# Side-chain requirements of a nanobody against a DED domain-containing protein

The starting design was a 112-residue nanobody, modelled against a largely helical surface of a DED domain-containing protein from Bacilli. All structures and outcomes here came from prediction, and none from experiment.

Target sequence: MANLKRNMIELVTDVKEGELVTKKYLTPPFIPLTVVYTAIDLISEIEKENKASEKDLIDKLIDFVAKDLYKEQFSKDELINGLHAPDAIGVLQAQIMFIAQGQQSDETKKFLEKKN

Starting nanobody: EVQLVESGGGLVQAGGSLRLSCVASGITLSNRFIAWYRQPPGNERDWVATIWRSITNEADSVKGRFTVSRDNAKNTLYLQMNSLEPEDTATYYCWDVTARIWGQGTLVTVSS

Predicted complex (target, then binder):
Amino acid sequence: MANLKRNMIELVTDVKEGELVTKKYLTPPFIPLTVVYTAIDLISEIEKENKASEKDLIDKLIDFVAKDLYKEQFSKDELINGLHAPDAIGVLQAQIMFIAQGQQSDETKKFLEKKN
Amino acid sequence: EVQLVESGGGLVQAGGSLRLSCVASGITLSNRFIAWYRQPPGNERDWVATIWRSITNEADSVKGRFTVSRDNAKNTLYLQMNSLEPEDTATYYCWDVTARIWGQGTLVTVSS
Repeated sequence: MANLKRNMIELVTDVKEGELVTKKYLTPPFIPLTVVYTAIDLISEIEKENKASEKDLIDKLIDFVAKDLYKEQFSKDELINGLHAPDAIGVLQAQIMFIAQGQQSDETKKFLEKKN
Repeated sequence: EVQLVESGGGLVQAGGSLRLSCVASGITLSNRFIAWYRQPPGNERDWVATIWRSITNEADSVKGRFTVSRDNAKNTLYLQMNSLEPEDTATYYCWDVTARIWGQGTLVTVSS
């Protein structure tokens, strides 16, 4: 197979002398269709829960991204603490859109261009 | 049967505004994860914005210019487009993530 789509997430690991120390992770080189079904089931569950708090929704997104999408290359705590809070929801949604529709983030495209 | 129907497209001059609508039938839109996409002439569909419950997100190319909202009483999703540029010319679609259903699209043409 030629070039399989991957997505990237960048997590802050430390702040030294006012500068961010980050690590970039790629989704696995092969993602089976079962991951799409897992994402759809998760989204359907959230859509049916009228009383769920936004925290509960965010927690479910974090679980999916850390466990099912990135296959525990980082822990849930590393994900929660590695995302800049004003951007975090957008970053998590972009990971879902990658699985649901194949949409690579702009950051992923730039990263993959440099790696090659 | 879930159906999504987009409307509100048309011809507008650069700098202008339009509001697109996506009306759903066969499904209640409240809480749904819905996205706006656009397909420029001769190109693939690109993501524009999402709304999921009260959480919205917009692509960098439209952030600050486009706003997604939902009117649950009318079972309608809106895309408010301001400061339009010729590069925004495209057919705009709404898409329900879990039902994986596209609308038929509404054409937006932005002239210089």

Numbering is sequential along each chain and follows no antibody scheme. In CDR1, N31, R32 and F33 converged on target E47, with F33 also lying against target I43, I96 and M97. CDR2 reached target I46, E54, L57, I89 and Q93, while CDR3 ran from target I40 to Q101. Framework residues Y37 and W47 extended the interface over target M97, Q101 and Q103. Each round made substitutions in the baseline, the best nanobody so far.

## Round 1

R32K+T98R left predicted binding about unchanged. In CDR1, lysine preserved the salt bridge to target E47. In CDR3, R98 replaced threonine's hydrogen bond to E47 with a salt bridge and touched target S44 instead of I40. The extra charge pair brought no evident gain, and the starting design remained the baseline.

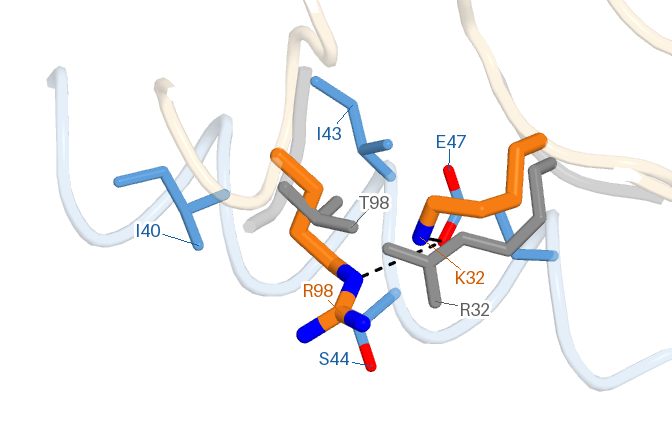
T98R and R32K beside target I40, I43, S44 and E47, with old side chains gray, new ones orange and target residues blue. These views use one predicted model apiece and draw its polar contacts as dashes; the text goes by what most predictions agree on, which may be fewer bonds.

## Round 2

R32K+S54R+I55L+N57S came out ahead in the prediction and became the baseline. K32 again paired with target E47. In CDR2, L55 reached target I58 as well as I89, and S57 hydrogen-bonded to target Q93 where asparagine had bonded to the G90 backbone. R54 lost serine's hydrogen bond to target E54. Broader hydrophobic contact may have helped, although no substitution was tested alone.

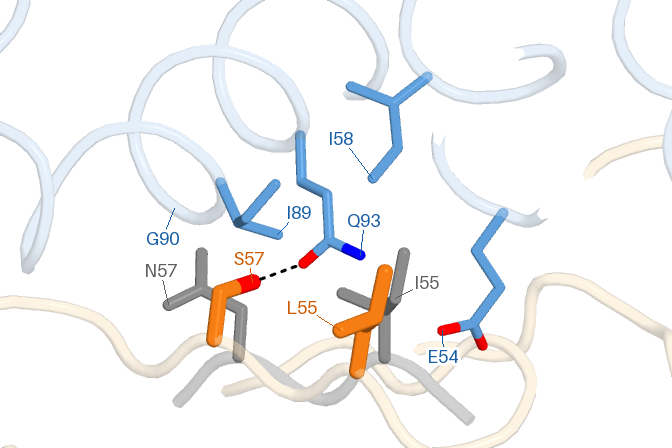
I55L and N57S with target E54, I58, I89, G90 and Q93.

## Round 3

F33I+T50S underperformed in silico and was discarded. The CDR1 phenylalanine had spanned target I43, I46, E47 and L61, whereas isoleucine kept only I43 and the backbone hydrogen bond to E47. In CDR2, serine merely grazed target Q93, against which threonine had rested. Both smaller side chains probably left the interface less well filled.

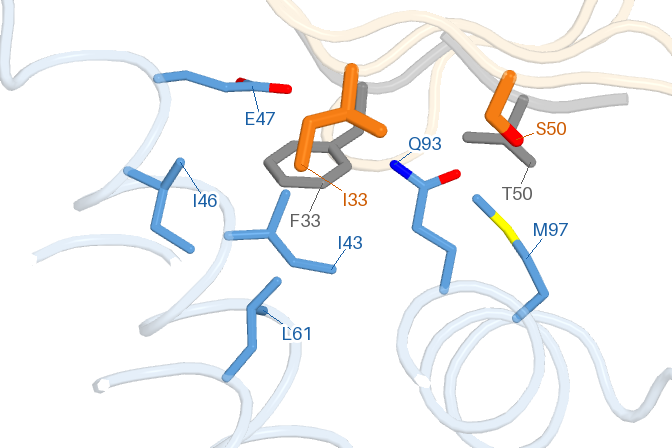
F33I and T50S with target I43, I46, E47, L61, Q93 and M97.

## Round 4

K32N+L55I+W95Y+R100F was predicted to impair binding and was not kept. N32 lost the salt bridge to target E47, and I55 lost contact with target I58. In CDR3, Y95 gained a hydrogen bond to target Q101 but left A100, while F100 stayed against target I40 without arginine's bond to the A100 backbone. The cost could not be assigned to any single loss.

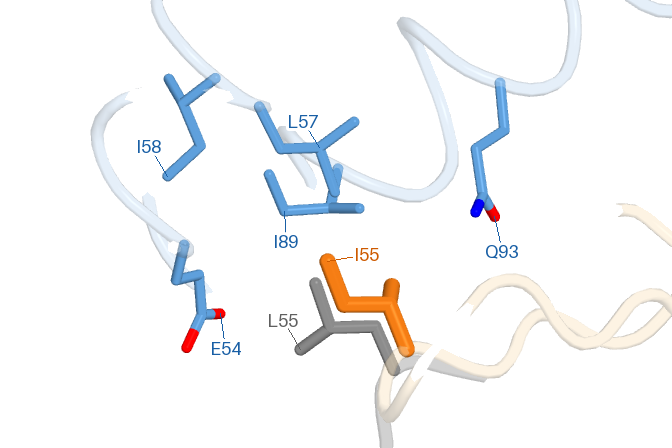
L55I with target E54, L57, I58, I89 and Q93.

## Round 5

F33K+T50H+R100V came out far behind in the prediction, so the baseline stood. The complex could not be modelled reliably, leaving the new contacts unknown. Lysine would have brought a charge to the largely hydrophobic site of F33, a plausible penalty, but the CDR2 and CDR3 substitutions may also have contributed.

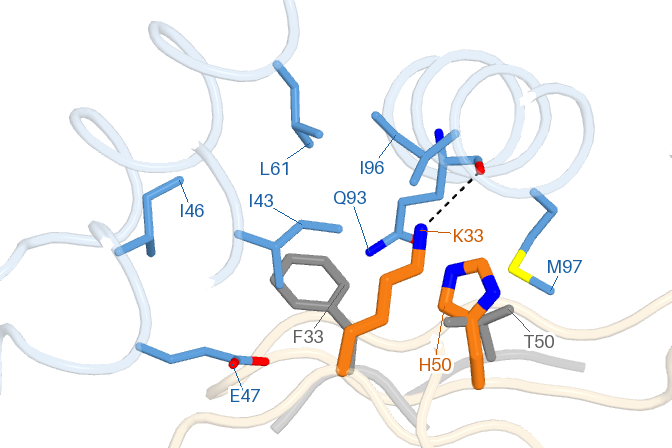
F33K and T50H with target I43, I46, E47, L61, Q93, I96 and M97.

## Round 6

F33I+T56N+R100Y was predicted to be harmful and was set aside. This time I33 retained target I43, I46 and E47 but fell short of L61. Position 56 in CDR2 only brushed target Q93 before and after, and Y100 made no lasting contact. Reduced packing in CDR1, the loss of CDR3 contacts, or both could have been responsible.

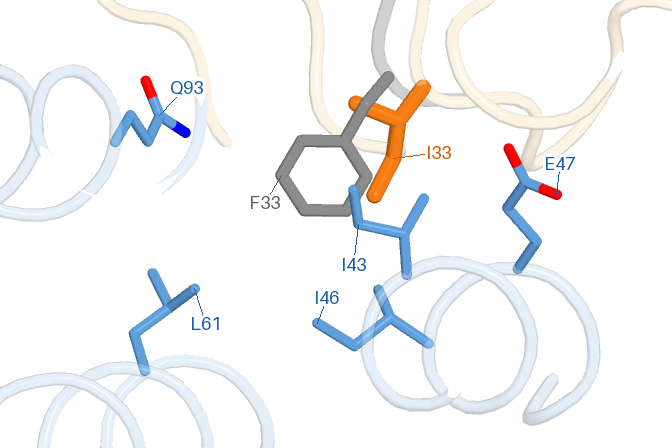
F33I with target I43, I46, E47, L61 and Q93.

## Round 7

With F33P+R53Y+L55F, the nanobody underperformed severely in silico, and the baseline was retained. No dependable binding geometry emerged. Proline has neither an aromatic ring nor a backbone NH, and may have disturbed the hold of position 33 on target E47. The CDR2 substitutions also removed the arginine that bonded to the target E49 backbone and enlarged the side chain facing target I58 and I89.

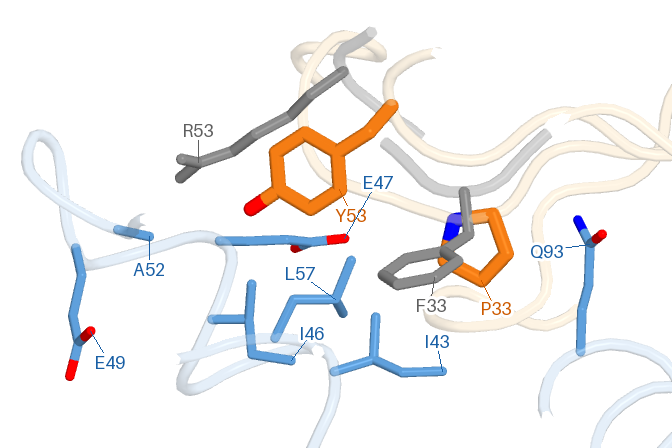
F33P and R53Y with target I43, I46, E47, E49, A52, L57 and Q93.

## Round 8

F33P+R53K+R100Q was predicted to impair binding greatly and was dropped. The nanobody's placement was again uncertain. Lysine preserved the charge at position 53, though not arginine's branched hydrogen-bonding group. Because proline was again present at position 33, the round could not show whether lysine itself was tolerated.

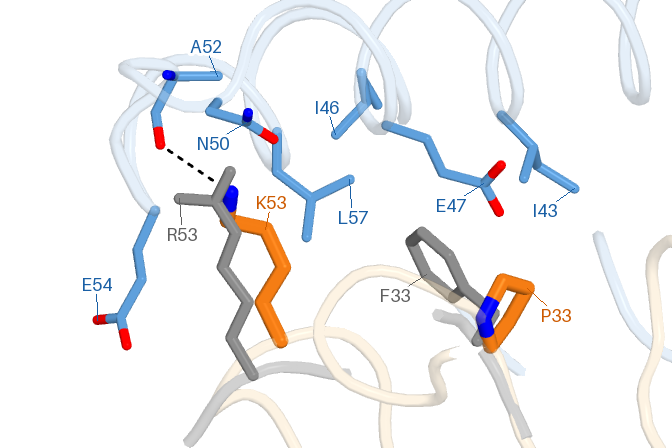
R53K and F33P with target I43, I46, E47, N50, A52, E54 and L57.

## Round 9

N31E+T56E came out behind in the prediction and was not adopted. In CDR1, N31 had lain against target E47 and hydrogen-bonded to target N50; glutamate lost that bond and scarcely reached E47. E56 remained marginal, near target Q93. Repulsion from the acidic stretch around target E47 and E49 was a reasonable explanation.

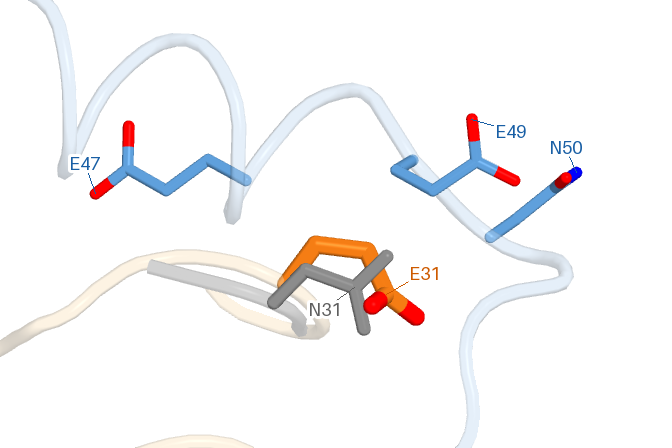
N31E with target E47, E49 and N50.

## Round 10

L55S+T98R+R100N underperformed in silico, leaving the baseline in place. S55 gave up target I58, although it kept I89 and its backbone bonded to Q93. R98 lost threonine's contacts with target I43 and E47 and, unlike in round 1, formed no salt bridge. N100 held no stable contact. The interface thus appeared to loosen at both CDR2 and CDR3.

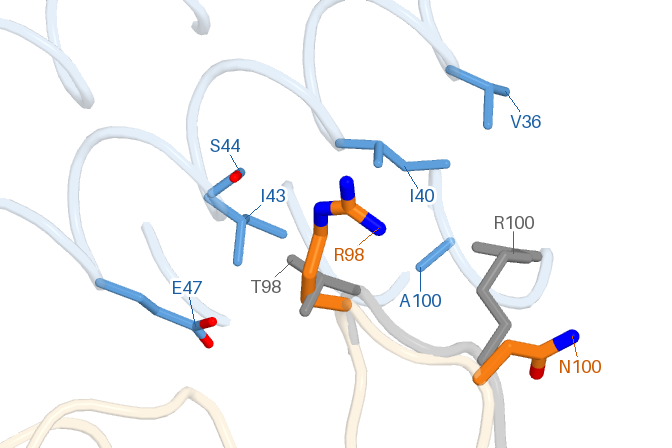
T98R and R100N with target V36, I40, I43, S44, E47 and A100.

## Round 11

F33L+T56L+R100N was predicted to be harmful and was rejected. Leucine at position 33 kept target I43 and the backbone bond to E47 but no longer reached I46 or L61. L56 only skimmed target I89 and Q93, and N100 lost arginine's contacts with target I40 and A100. As with isoleucine, an aliphatic side chain seemed to cover less of the phenylalanine site.

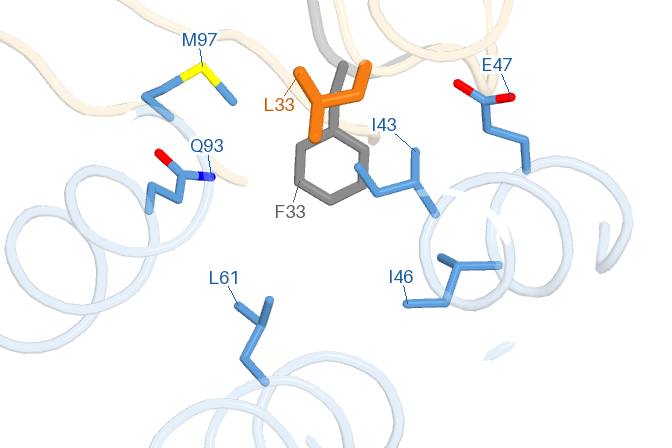
F33L with target I43, I46, E47, L61, Q93 and M97.

## Round 12

F33W+R53F+R100S fell far behind the baseline in the prediction and was discarded. With no trustworthy model of the complex, the cause stayed open. Tryptophan may have been too bulky for the site between target I43 and L61, while phenylalanine at position 53 could not reproduce arginine's side-chain hydrogen bonding.

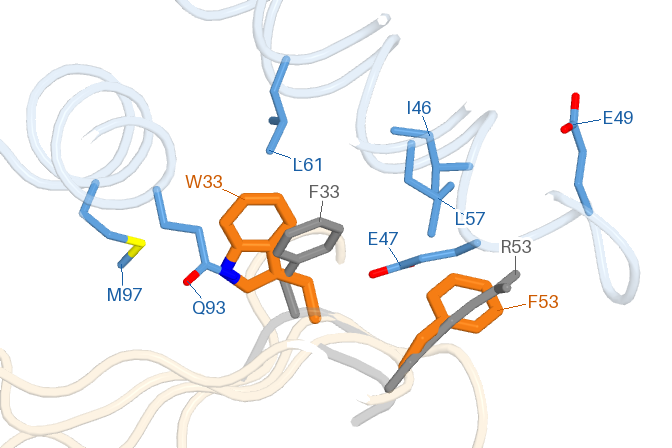
F33W and R53F with target I46, E47, E49, L57, L61, Q93 and M97.

## Round 13

N31I+L55I+R100S was predicted to impair binding severely and was not carried forward. Here too the binding mode was unresolved. I55 had been compatible with a defined interface in the starting design, so suspicion fell more on the loss of the polar N31 beside target E47 and N50, on serine in CDR3, or on the combination.

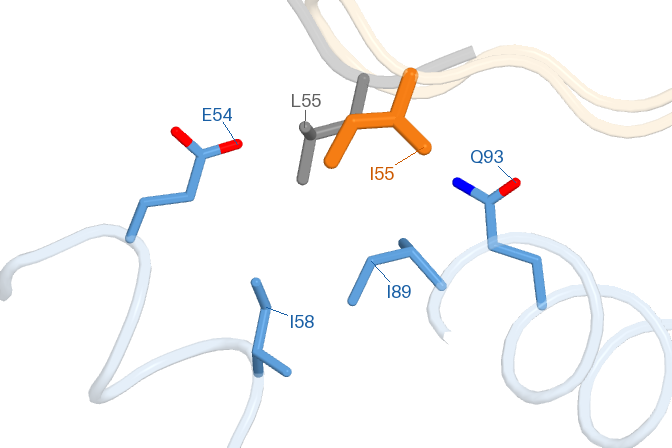
L55I with target E54, I58, I89 and Q93.

## Round 14

I34M+W52L+V97L outperformed the baseline in silico and replaced it. Position 34 in CDR1 made no lasting target contact in either form. In CDR2, L52 kept target I46 but released L57. In CDR3, L97 lay against target I43 and A100, where valine had touched M97. The nanobody's F33 meanwhile shifted its packing from target I46 and E47 to I96 and M97, suggesting a better collective fit of the hydrophobic side chains.

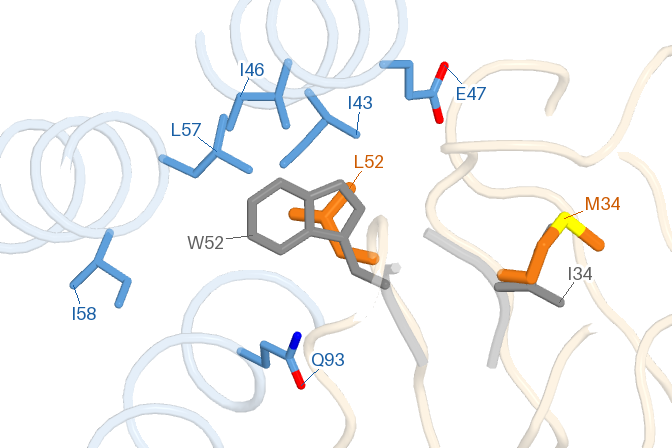
W52L and I34M with target I43, I46, E47, L57, I58 and Q93.

## Round 15

R54G+L55Q+L97F+R100N was predicted to be about neutral, and the baseline stayed. F97 extended leucine's contacts to target A39, I40 and I96, and Q55 hydrogen-bonded to target E54 while keeping I89. G54 lost an already faint contact, N100 only grazed target Q101, and the nanobody's S57 lost its bond to target Q93. Gains and losses may have cancelled.

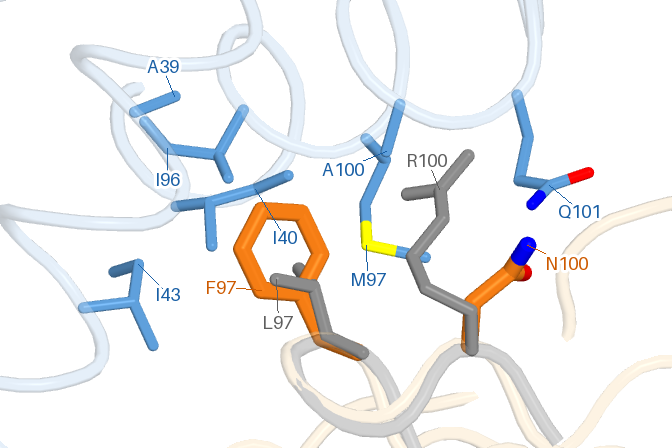
L97F and R100N with target A39, I40, I43, I96, M97, A100 and Q101.

## Round 16

S30K+A99L+R100N was predicted to improve binding and became the baseline. Neither position 30 in CDR1 nor position 99 in CDR3 held a steady target contact, before or after. N100 exchanged arginine's contacts with target I40 and A100 for a hydrogen bond to target Q101. That bond had not appeared with asparagine in earlier rounds, so its neighbours may have helped position the loop. The contacts explained the gain only in part.

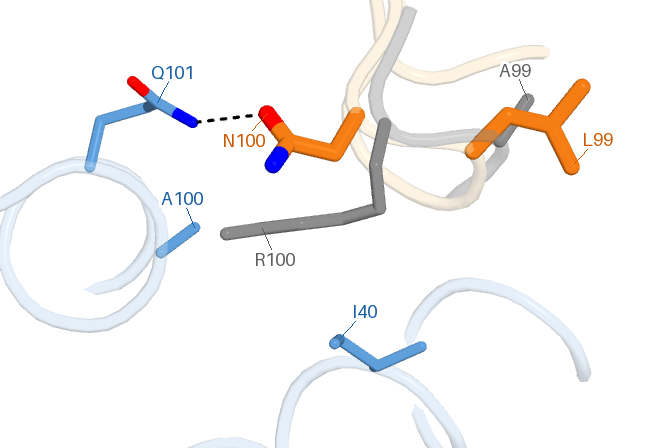
R100N and A99L with target I40, A100 and Q101.

## Round 17

A35P+L55F+T98S underperformed by a wide margin in silico and was abandoned. P35, at the end of CDR1, moved against target M97, and F55 added target L57 and I58 but lost the backbone bond to Q93. S98 kept the hydrogen bond to target E47 without threonine's packing on I43 and S44. The nanobody's T50 also lost target Q93 and M97. Proline or the bulky ring may have distorted the fit despite the new contacts.

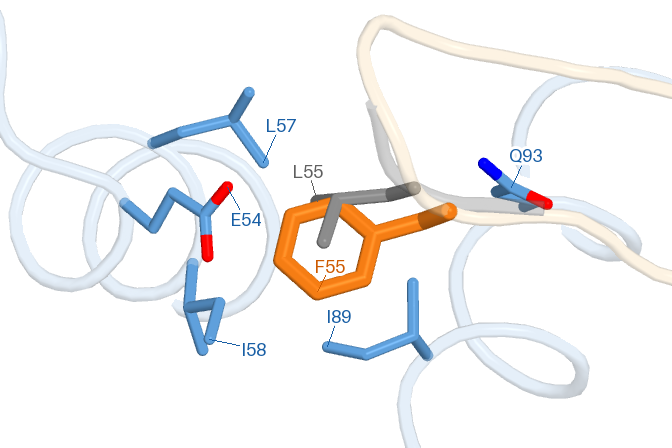
L55F with target E54, L57, I58, I89 and Q93.

## Round 18

R53G+L97H+N100T was predicted to be very harmful, and the baseline was unchanged. Glycine removed arginine's hydrogen bonds to the backbone of target I46 and E49, along with its packing against L57. H97 still met target I43 and A100, but placed a polar ring on that nonpolar patch. T100 lost the bond to target Q101. The CDR2 loss was the most extensive, though its effect was not isolated.

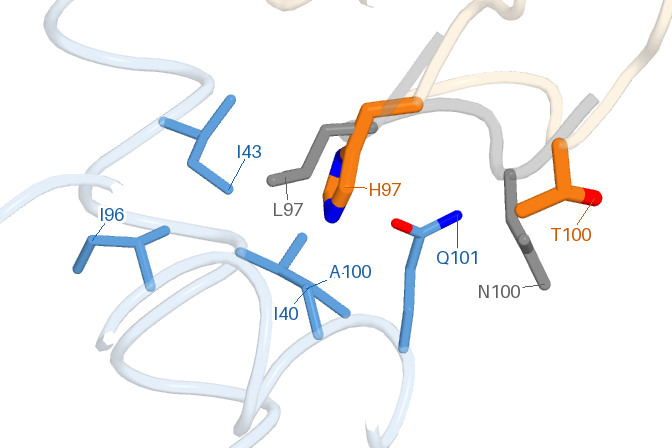
L97H and N100T with target I40, I43, I96, A100 and Q101.

## Round 19

T50Y+W95L came out ahead in the prediction and was kept. In CDR2, Y50 covered target Q93 and M97 as threonine had, but with a larger ring. In CDR3, L95 retained target Q101 and released A100. Framework residues Y37 and D46 gained hydrogen bonds to target Q103, and D46 formed a salt bridge with target K109. The redistribution of bulk may have let the framework settle closer.

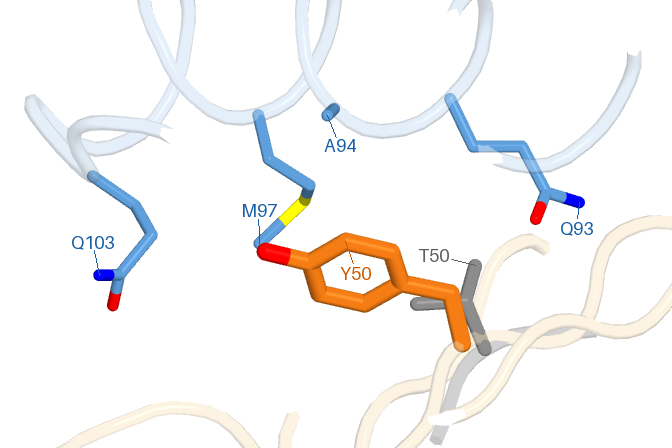
T50Y with target Q93, A94, M97 and Q103.

## The final design

The round 19 design was the best overall, with a confidently modelled interface and predicted binding far better than at the start. It carried S30K+R32K+I34M+T50Y+W52L+S54R+I55L+N57S+W95L+V97L+A99L+R100N.

Final nanobody: EVQLVESGGGLVQAGGSLRLSCVASGITLKNKFMAWYRQPPGNERDWVAYILRRLTSEADSVKGRFTVSRDNAKNTLYLQMNSLEPEDTATYYCLDLTLNIWGQGTLVTVSS

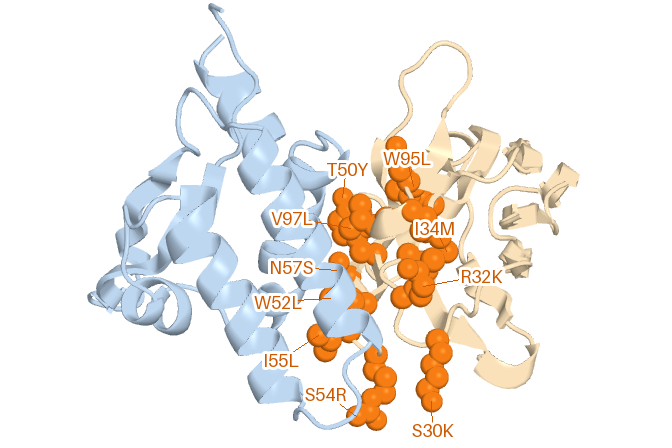
The final complex, with the target pale blue, the nanobody pale orange and side chains that differ from the start as orange spheres.

## What the target wants from a binder

The predictions favored hydrophobic coverage of target I43, I46, I89, I96, M97 and A100, supplied by the nanobody's F33, Y50, L52, L55 and L97. Every design that replaced F33 came out behind, although each carried other substitutions too.

Around this core, the predictions favored polar partners. Target E47 was held by the nanobody's N31, K32 and T98 and the F33 backbone, with lysine or arginine apparently serving at position 32. R53 bonded to the backbone of target I46 and E49, and every design lacking it fell far behind. In the final model, R54 paired with target E54, S57 with target Q93 and N100 with target Q101, while framework Y37, D46, W47 and D60 engaged target Q103, D106, K109 and K110.

On this evidence, the changes to avoid were replacing F33 or R53, an acidic or hydrophobic residue at position 31, proline at 33 or 35, and phenylalanine at 55. Since substitutions were always combined, these remain inferences about predicted binding.